Interviewer: The target is a TFIIB-type domain-containing protein from Eubacteriales, or possibly one domain of it.

Its sequence is: MIEDNEQKIINIFPAIIERNRQKICQCKNPTYVIDETNHIVSCEECGAILDPWAVLFEIAQRWEQIAKDTAREKERLKFWREEERKIIRLRGVQDITRKYRQGMWPVCPECKQVFDPGEVSGFVNAALYGMNKGEDT

The starting design, an 84-residue minibinder, is: GLSDEDAFELIEQLFDAMKSASDDDDQFKLIREILKILKSSSGSDYSSQVVYLLLKLIRIAPKFFDDDDDYDDMKDRLGIKIRR

Here is the predicted structure of the unmutated complex.
């Protein structure tokens, strides 16, 4: 009673046999044409009629890959937006430097006195002082 | 196994659960379960039901991406054309 093994060996490749009956498609990453009325799936490039299950499996794989790529691009965009904020903060400092090279000295917004930025010697941590408003939003 | 009608009823329930799933990993697990059930079933309506599921998947695929994608864009990215 070993006929089940022979049937199982033959049945191990039923999807391969079905594709062989319907013309073998060898195209790489083809576009699939879905006939909505007749419920037939074919390869746009070679015209072969395809097993709809194999196409559904392939489309699910393409969809999963697109989702992974989209998530990666979303994280990359988030990273560059954070870098843009840093650059905007630094442009204020660059403007002070540029005007200083032109012989101009800044006016302190608090005391309204002119000061030489070359004489600045003290700094405080902005997060500890509570002045980093971009992080609060 | 299951009769064809029972299998496709279960597949419709899994598809509805997939539409409600909160993250992509759960949704792809449900798609794989649907494919498993379809692989184990055979009947006179098999190709029509698989094509029906393909069409349903294509219509919900945009919700897994940013709002910028639309139905036609998704068909192009998946490599699909639909004809009547």
């Amino acid at each position: 009673m070993i006929e089940d093994n022979e049937q199982k060996i033959i049945n191990i490749f039923p999807a391969i046999i079905e594709r062989n009956r319907q013309k073998i498609c060898q195209c790489k990453n083809p576009t699939y044409v879905i006939d909505e009325t007749n419920h037939i799936v074919s390869c746009e490039e070679c015209g072969a009629i395809l097993d709809p299950w194999a196409v559904l499996f392939e489309i699910a794989q393409r969809w999963e890959q697109i989702a992974k790529d989209t998530a990666r691009e979303k994280e990359r965009l988030k990273f560059w937006r954070e870098e843009e904020r840093k650059i905007i903060r630094l442009r204020g400092v660059q403007d002070i430097t540029r005007k200083y090279r032109q012989g101009m000295w800044p006016v302190c917004p608090e005391c309204k006195q002119v000061f030489d930025p070359g004489e600045v010697s003290g700094f405080v941590n902005a997060a500890l002082y509570g002045m980093n408003k971009g992080e609060d939003t | 196994g299951l009769s064809d009608e029972d299998a496709f009823e279960l597949i419709e329930q899994l598809f509805d659960a997939m539409k409600s799933a909160s993250d992509d990993d759960d949704q792809f697990k449900l798609i794989r379960e649907i494919l498993k059930i379809l692989k184990s079933s055979s009947g006179s309506d098999y190709s029509s039901q698989v094509v029906y599921l393909l069409l349903k998947l294509i219509r919900i695929a945009p919700k897994f991406f940013d709002d910028d994608d639309d139905y036609d864009d998704m068909k192009d990215r998946l490599g699909i054309k639909i004809r009547r």

Where does it sit?

Designer: Along the target's helical stretch from P52 to K74, which presents W53, L56, F57, I59 and W63, and beside strands carrying Y32, I34 and H39. Binder helices cover the hydrophobic side chains, while the binder's tail pairs with a target strand. All structures and binding effects here are computed, not measured.

Interviewer: Gain, loss or no change from R32L/G79Q/I80A?

Designer: A large predicted loss, with no reliable pose. In the baseline, binder R32 forms a salt bridge with target E64, G79 hydrogen-bonds to the Y32 backbone, and I80 rests against I34 and I59. Removing the charge, replacing a flexible glycine or shrinking the hydrophobic side chain could each hurt.

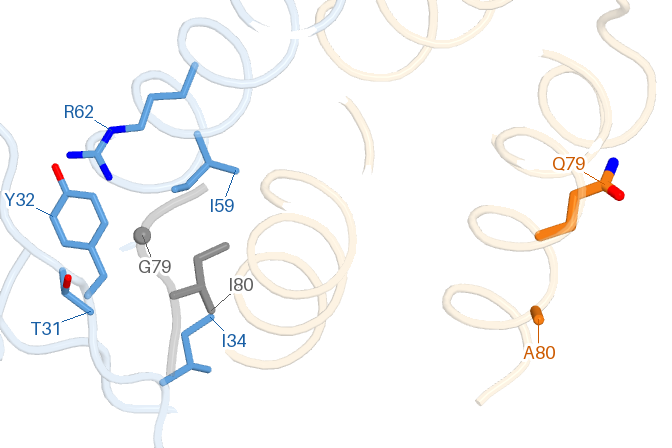
I80A and G79Q overlaid on the baseline pose near target Y32, I34 and I59, with old side chains gray, new ones orange and target residues blue. These views use one predicted model apiece and draw its polar contacts as dashes; the text counts only contacts that most of the models share.

Interviewer: Suppose D24L/L35W/I82D were introduced. What would happen to binding?

Designer: It would probably weaken, and the placement becomes uncertain. Binder D24 has no steady partner, but L35 lies against target W53, L56 and F57, where tryptophan may be too bulky. I82D also puts an acid where the binder meets target E36, inviting repulsion.

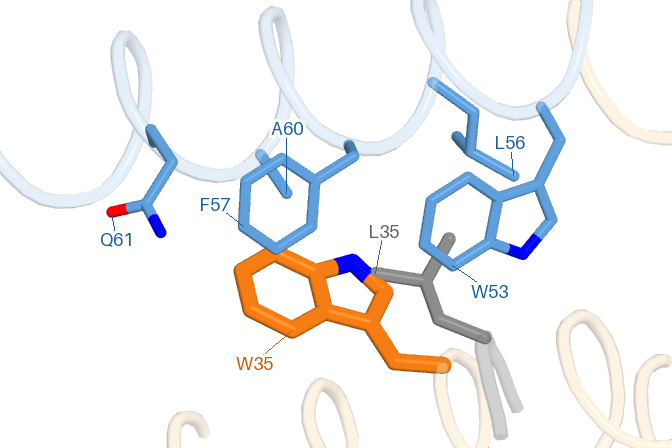
L35W overlaid on the baseline pose near target W53, L56 and F57.

Interviewer: Would V51H/R77F/I80Q make the binder better?

Designer: Probably not; it looks far worse, with no dependable pose. Binder V51 normally touches target H39 and P52, and R77 touches I66. I80Q brings a polar group to hydrophobic I34 and I59, a plausible cost, though the three changes can't be separated.

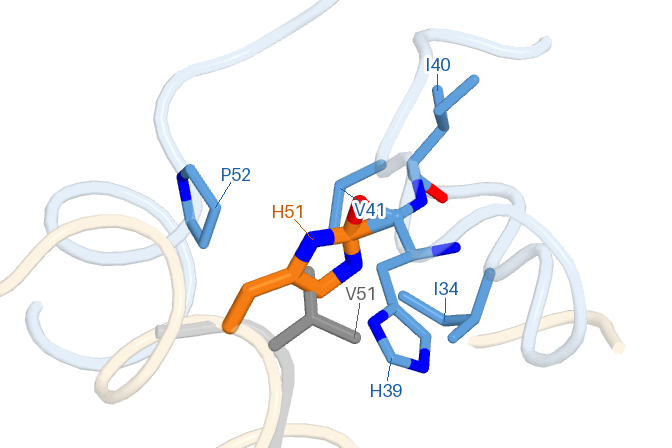
V51H near target I34, H39 and P52.

Interviewer: Gain or loss from L35Y/K39E/F65L?

Designer: A predicted loss. Binder Y35 keeps target F57 and hydrogen-bonds to Q61, but gives up W53 and L56. Binder residue 39 moves from W53 to F57, while L65 retains the phenylalanine's partners. The new hydrogen bond apparently doesn't offset whatever the combination costs.

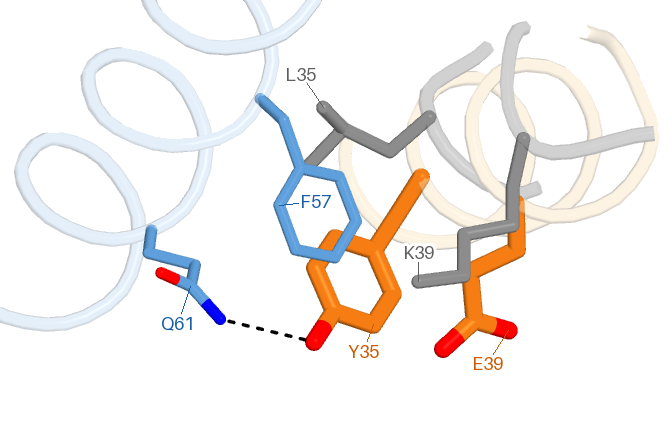
L35Y and K39E near target F57 and Q61, with the old binder overlaid on the new pose.

Interviewer: Suppose we introduce V50Y/L54Y/A61F. What happens?

Designer: Binding would likely weaken greatly, and no convincing pose emerges. Binder V50 sits against target P52 and L56, L54 against I34, L56 and I59, and A61 against W63. Large aromatic rings may simply overfill these spaces.

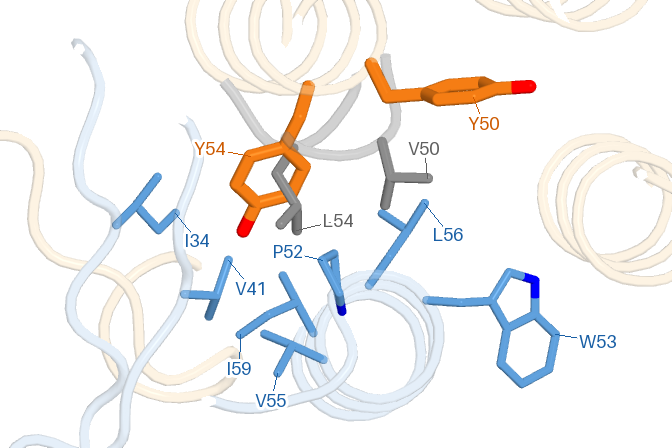
L54Y and V50Y overlaid on the baseline pose near target P52, L56 and I59.

Interviewer: Would L35Q alone improve it?

Designer: Probably, yes, and this candidate becomes the baseline. Binder residue 35 leaves target W53 and L56, lying instead along F57, A60 and Q61 and hydrogen-bonding to E64. Glutamine may suit this boundary between hydrophobic and polar surface. The binder's first helix also joins in, with A7 and I11 on W53 and M18 on W63.

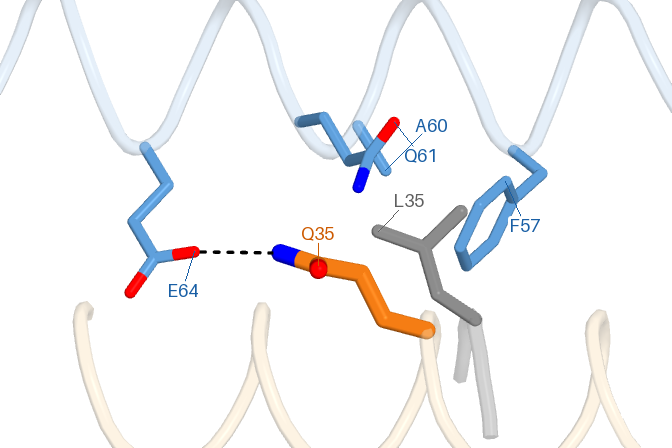
L35Q near target F57, A60, Q61 and E64, with the old binder overlaid on the new pose.

Interviewer: Gain, loss or no change from F8M/S42Y/L54I?

Designer: A predicted gain, so all three carry forward. Binder I54 keeps the leucine's partners, target I34, V55, L56 and I59, while M8 and Y42 make no steady contact. The first helix trades its W53 contacts for L14 on target L56 and F15 on A60 and W63. Which change is responsible is unclear.

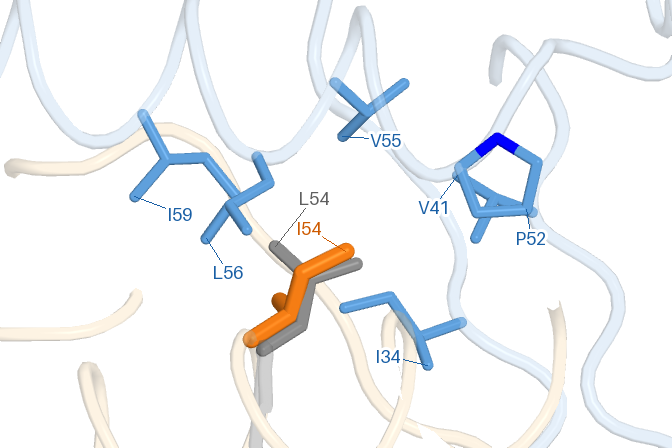
L54I near target I34, V55, L56 and I59.

Interviewer: What would L38A do to binding?

Designer: Probably little at all. Binder L38 touches target W53, whereas alanine sits against L56 and F57. That may be an even exchange of hydrophobic surface. The baseline keeps leucine.

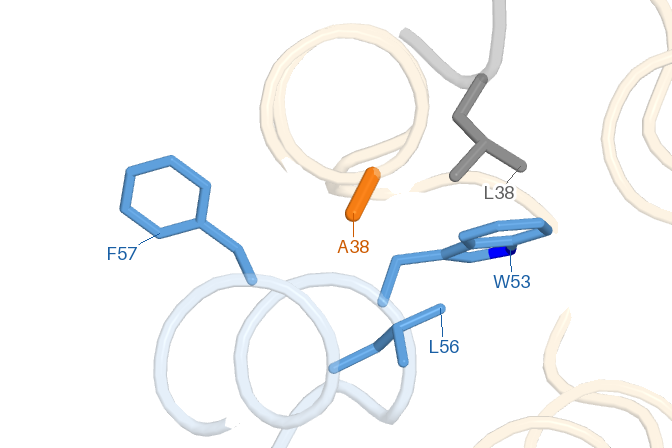
L38A near target W53, L56 and F57, with the old binder overlaid on the new pose.

Interviewer: Would V51I make the binder better?

Designer: Probably not; it looks unchanged. The longer binder side chain keeps target H39 and reaches I40 and V41, but loses P52. There seems to be room for it, yet the baseline stays.

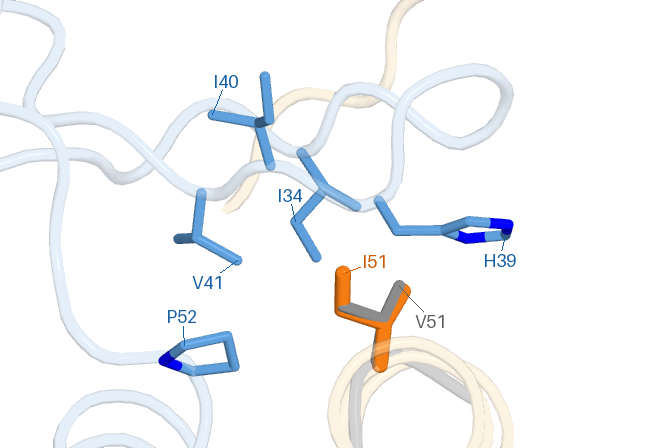
V51I near target H39, I40, V41 and P52.

Interviewer: Gain, loss or no change from S41Q?

Designer: No change is predicted, so it isn't kept. Neither serine nor glutamine in this binder loop holds a steady contact with the target.

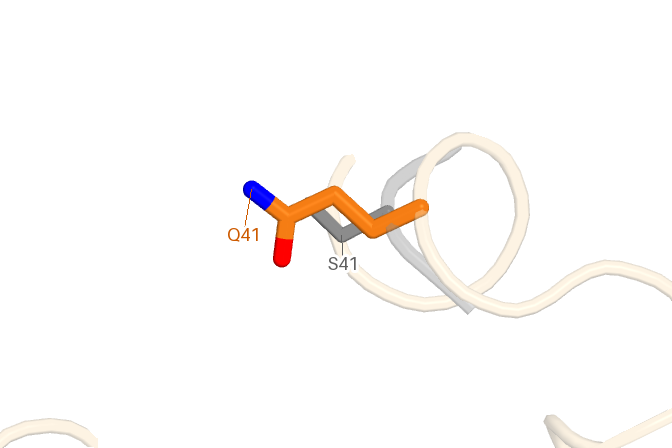
S41Q, with no target residue close enough to draw.

Interviewer: Suppose S47A/F64V/I80V went in. What then?

Designer: Likely little change in binding, and the baseline stands. Binder residue 47 only grazes the target either way. V64 still touches target W63, and V80 still meets I34 and I59. Valine may preserve hydrophobic packing at 80 that alanine and glutamine can't, though those came with other changes.

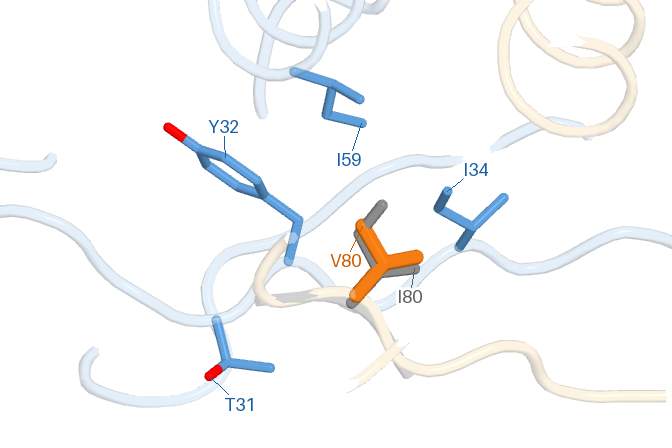
I80V near target Y32, I34 and I59.

Interviewer: Would reverting with Y42S help?

Designer: Probably not; it looks about the same, and tyrosine stays. Binder Y42 has no steady partner, and serine only brushes target W53. The first helix regains W53 through M8 and I11, while L14 and F15 lose contacts. This suggests the earlier gain didn't depend on tyrosine.

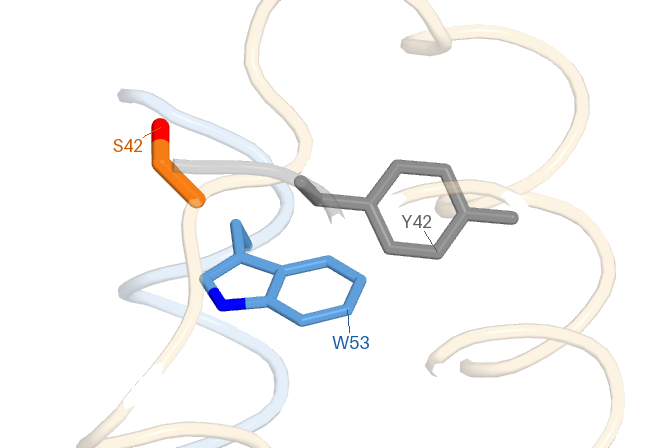
Y42S near target W53, with the old binder overlaid on the new pose.

Interviewer: Gain or loss from Q35M/S47E/L78I?

Designer: A large predicted loss. In this baseline binder Q35 lies against target W53, as does methionine, though it lacks the polar amide. E47 settles on P52. I78 keeps I59, W63 and a backbone hydrogen bond to R62, but loses leucine's packing against R62 and I66. Branching near the backbone may fit poorly there, although no change is isolated.

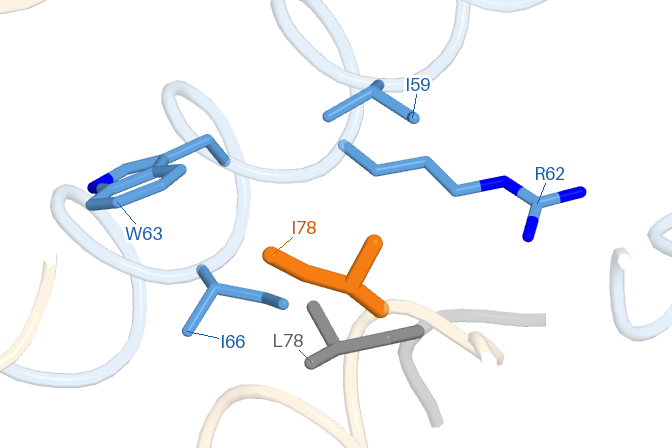
L78I near target I59, R62, W63 and I66.

Interviewer: Suppose F15L were introduced. How would binding respond?

Designer: It would probably hardly move. Binder L15 keeps target A60 and W63 and drops E64, so the aromatic ring seems dispensable. The baseline remains.

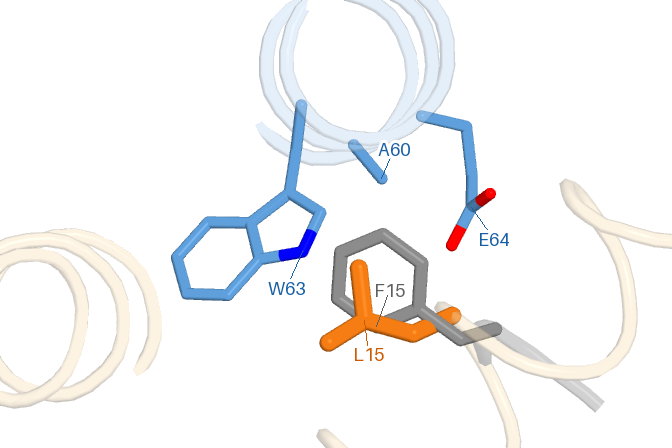
F15L near target A60, W63 and E64.

Interviewer: Would L38A/Y42S/V51I together make it better?

Designer: Probably, yes, and this becomes the baseline, although each looked neutral alone. The pose shifts. Binder A38 meets target L56 and F57, S42 skims D51 and W53, and I51 spans I34, H39, I40 and V41. Binder D4, A7 and M8 gather on W53 as L14 and F15 lose contacts. Perhaps trimming two bulky side chains lets the binder settle where isoleucine's reach pays off.

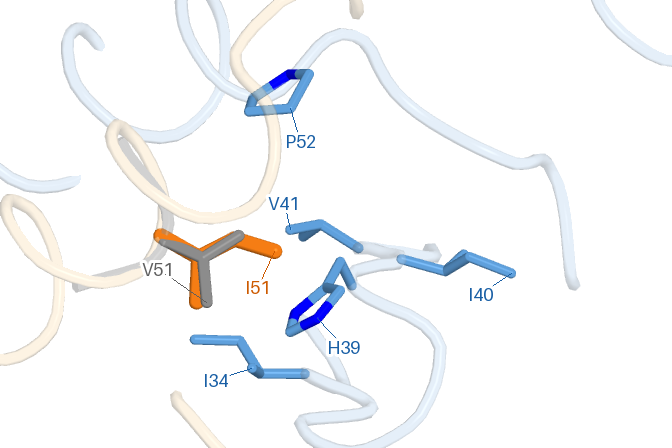
V51I near target I34, H39, I40 and V41.

Interviewer: Gain, loss or no change from G1S/I31L/I60V?

Designer: A predicted loss. Binder residue 1 stays free of the target, and L31 keeps A60, W63 and E64. V60 rests against W63 but loses the backbone hydrogen bond that I60 makes to it. Nearby, binder P62 leaves W63, and F64 trades A67 and T70 for W63. That loop rearrangement may be the cost.

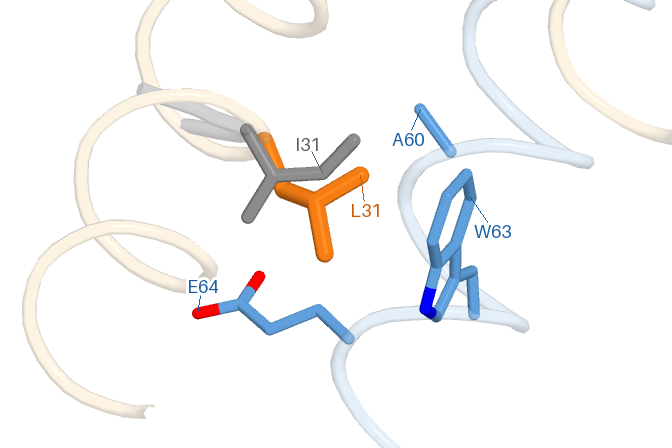
I31L near target A60, W63 and E64.

Interviewer: What would happen to binding with Q27E?

Designer: It would probably weaken. Binder Q27 only brushes target W63, and glutamate finds no steady partner. Farther away, binder D4, A7 and I11 lose W53. The added negative charge may be unwelcome, but the local contacts don't explain the result.

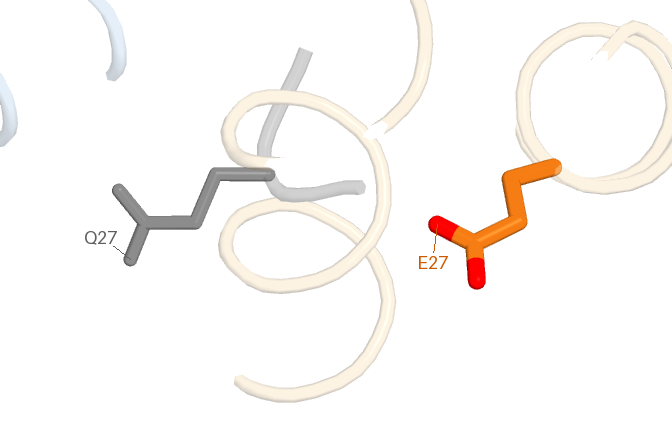
Q27E, with the old binder overlaid on the new pose and no target residue close enough to draw.

Interviewer: Would S41Q improve the present baseline?

Designer: Probably not; it looks unchanged. Binder residue 41 now touches target W53 as either serine or glutamine. Binder D4 gains a hydrogen bond to W53 while V50 loses L56 and I51 loses I40, perhaps an even trade. Serine stays.

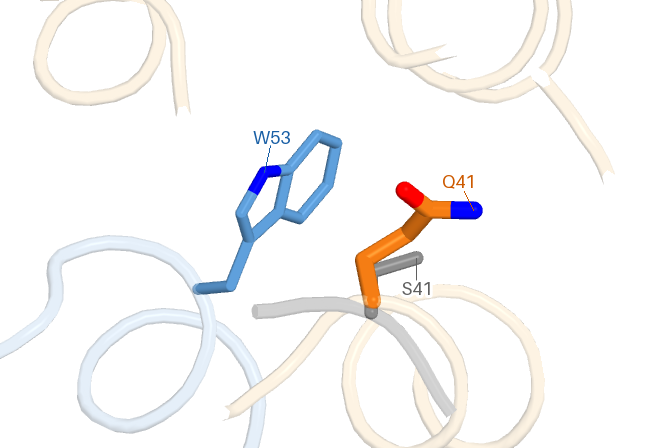
S41Q near target W53.

Interviewer: Which design comes out best overall?

Designer: The one carrying F8M/L35Q/L38A/V51I/L54I, with position 42 back to serine. It is predicted to bind far better than the start, and its modelled interface is confident.

Its sequence is: GLSDEDAMELIEQLFDAMKSASDDDDQFKLIREIQKIAKSSSGSDYSSQVIYLILKLIRIAPKFFDDDDDYDDMKDRLGIKIRR

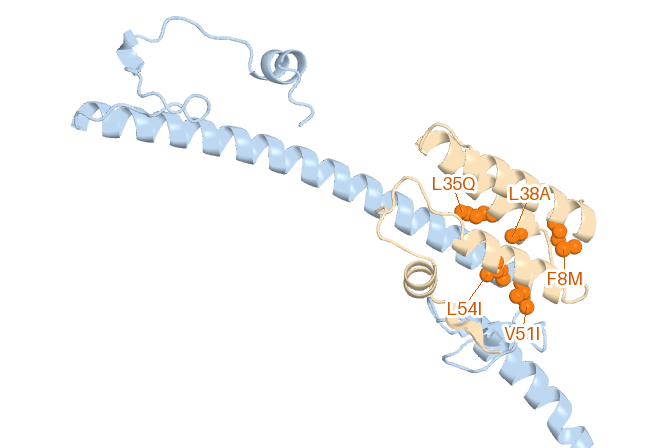
The final complex, with the target pale blue, the binder pale orange and side chains that differ from the start shown as orange spheres.

Interviewer: So what does this target want from a binder?

Designer: The predictions favor hydrophobic cover along its helix. Binder A7, M8 and I11 surround target W53, while M18, I31, L57, M74 and L78 enclose W63. Compact aliphatic side chains at binder 50, 51 and 54 fit the surface around target H39, P52 and L56. A small residue at 38 helps in combination with I51 and S42.

At the polar edge, they favor glutamine at binder 35, the only change predicted to help by itself. In the final model it hydrogen-bonds to target E64 and the A60 backbone. Binder R32 and D66 form salt bridges with target E64 and K74. The tail, from G79 to R83, pairs with the backbone of target Y32, I34 and E36, with isoleucine or valine at binder 80 against I34 and I59.

They argue against glutamate at binder 27. More tentatively, since these came in combinations, they disfavor aromatics at 35, 50 and 54, alanine or glutamine at 80, isoleucine at 78, and disturbing the loop around 60.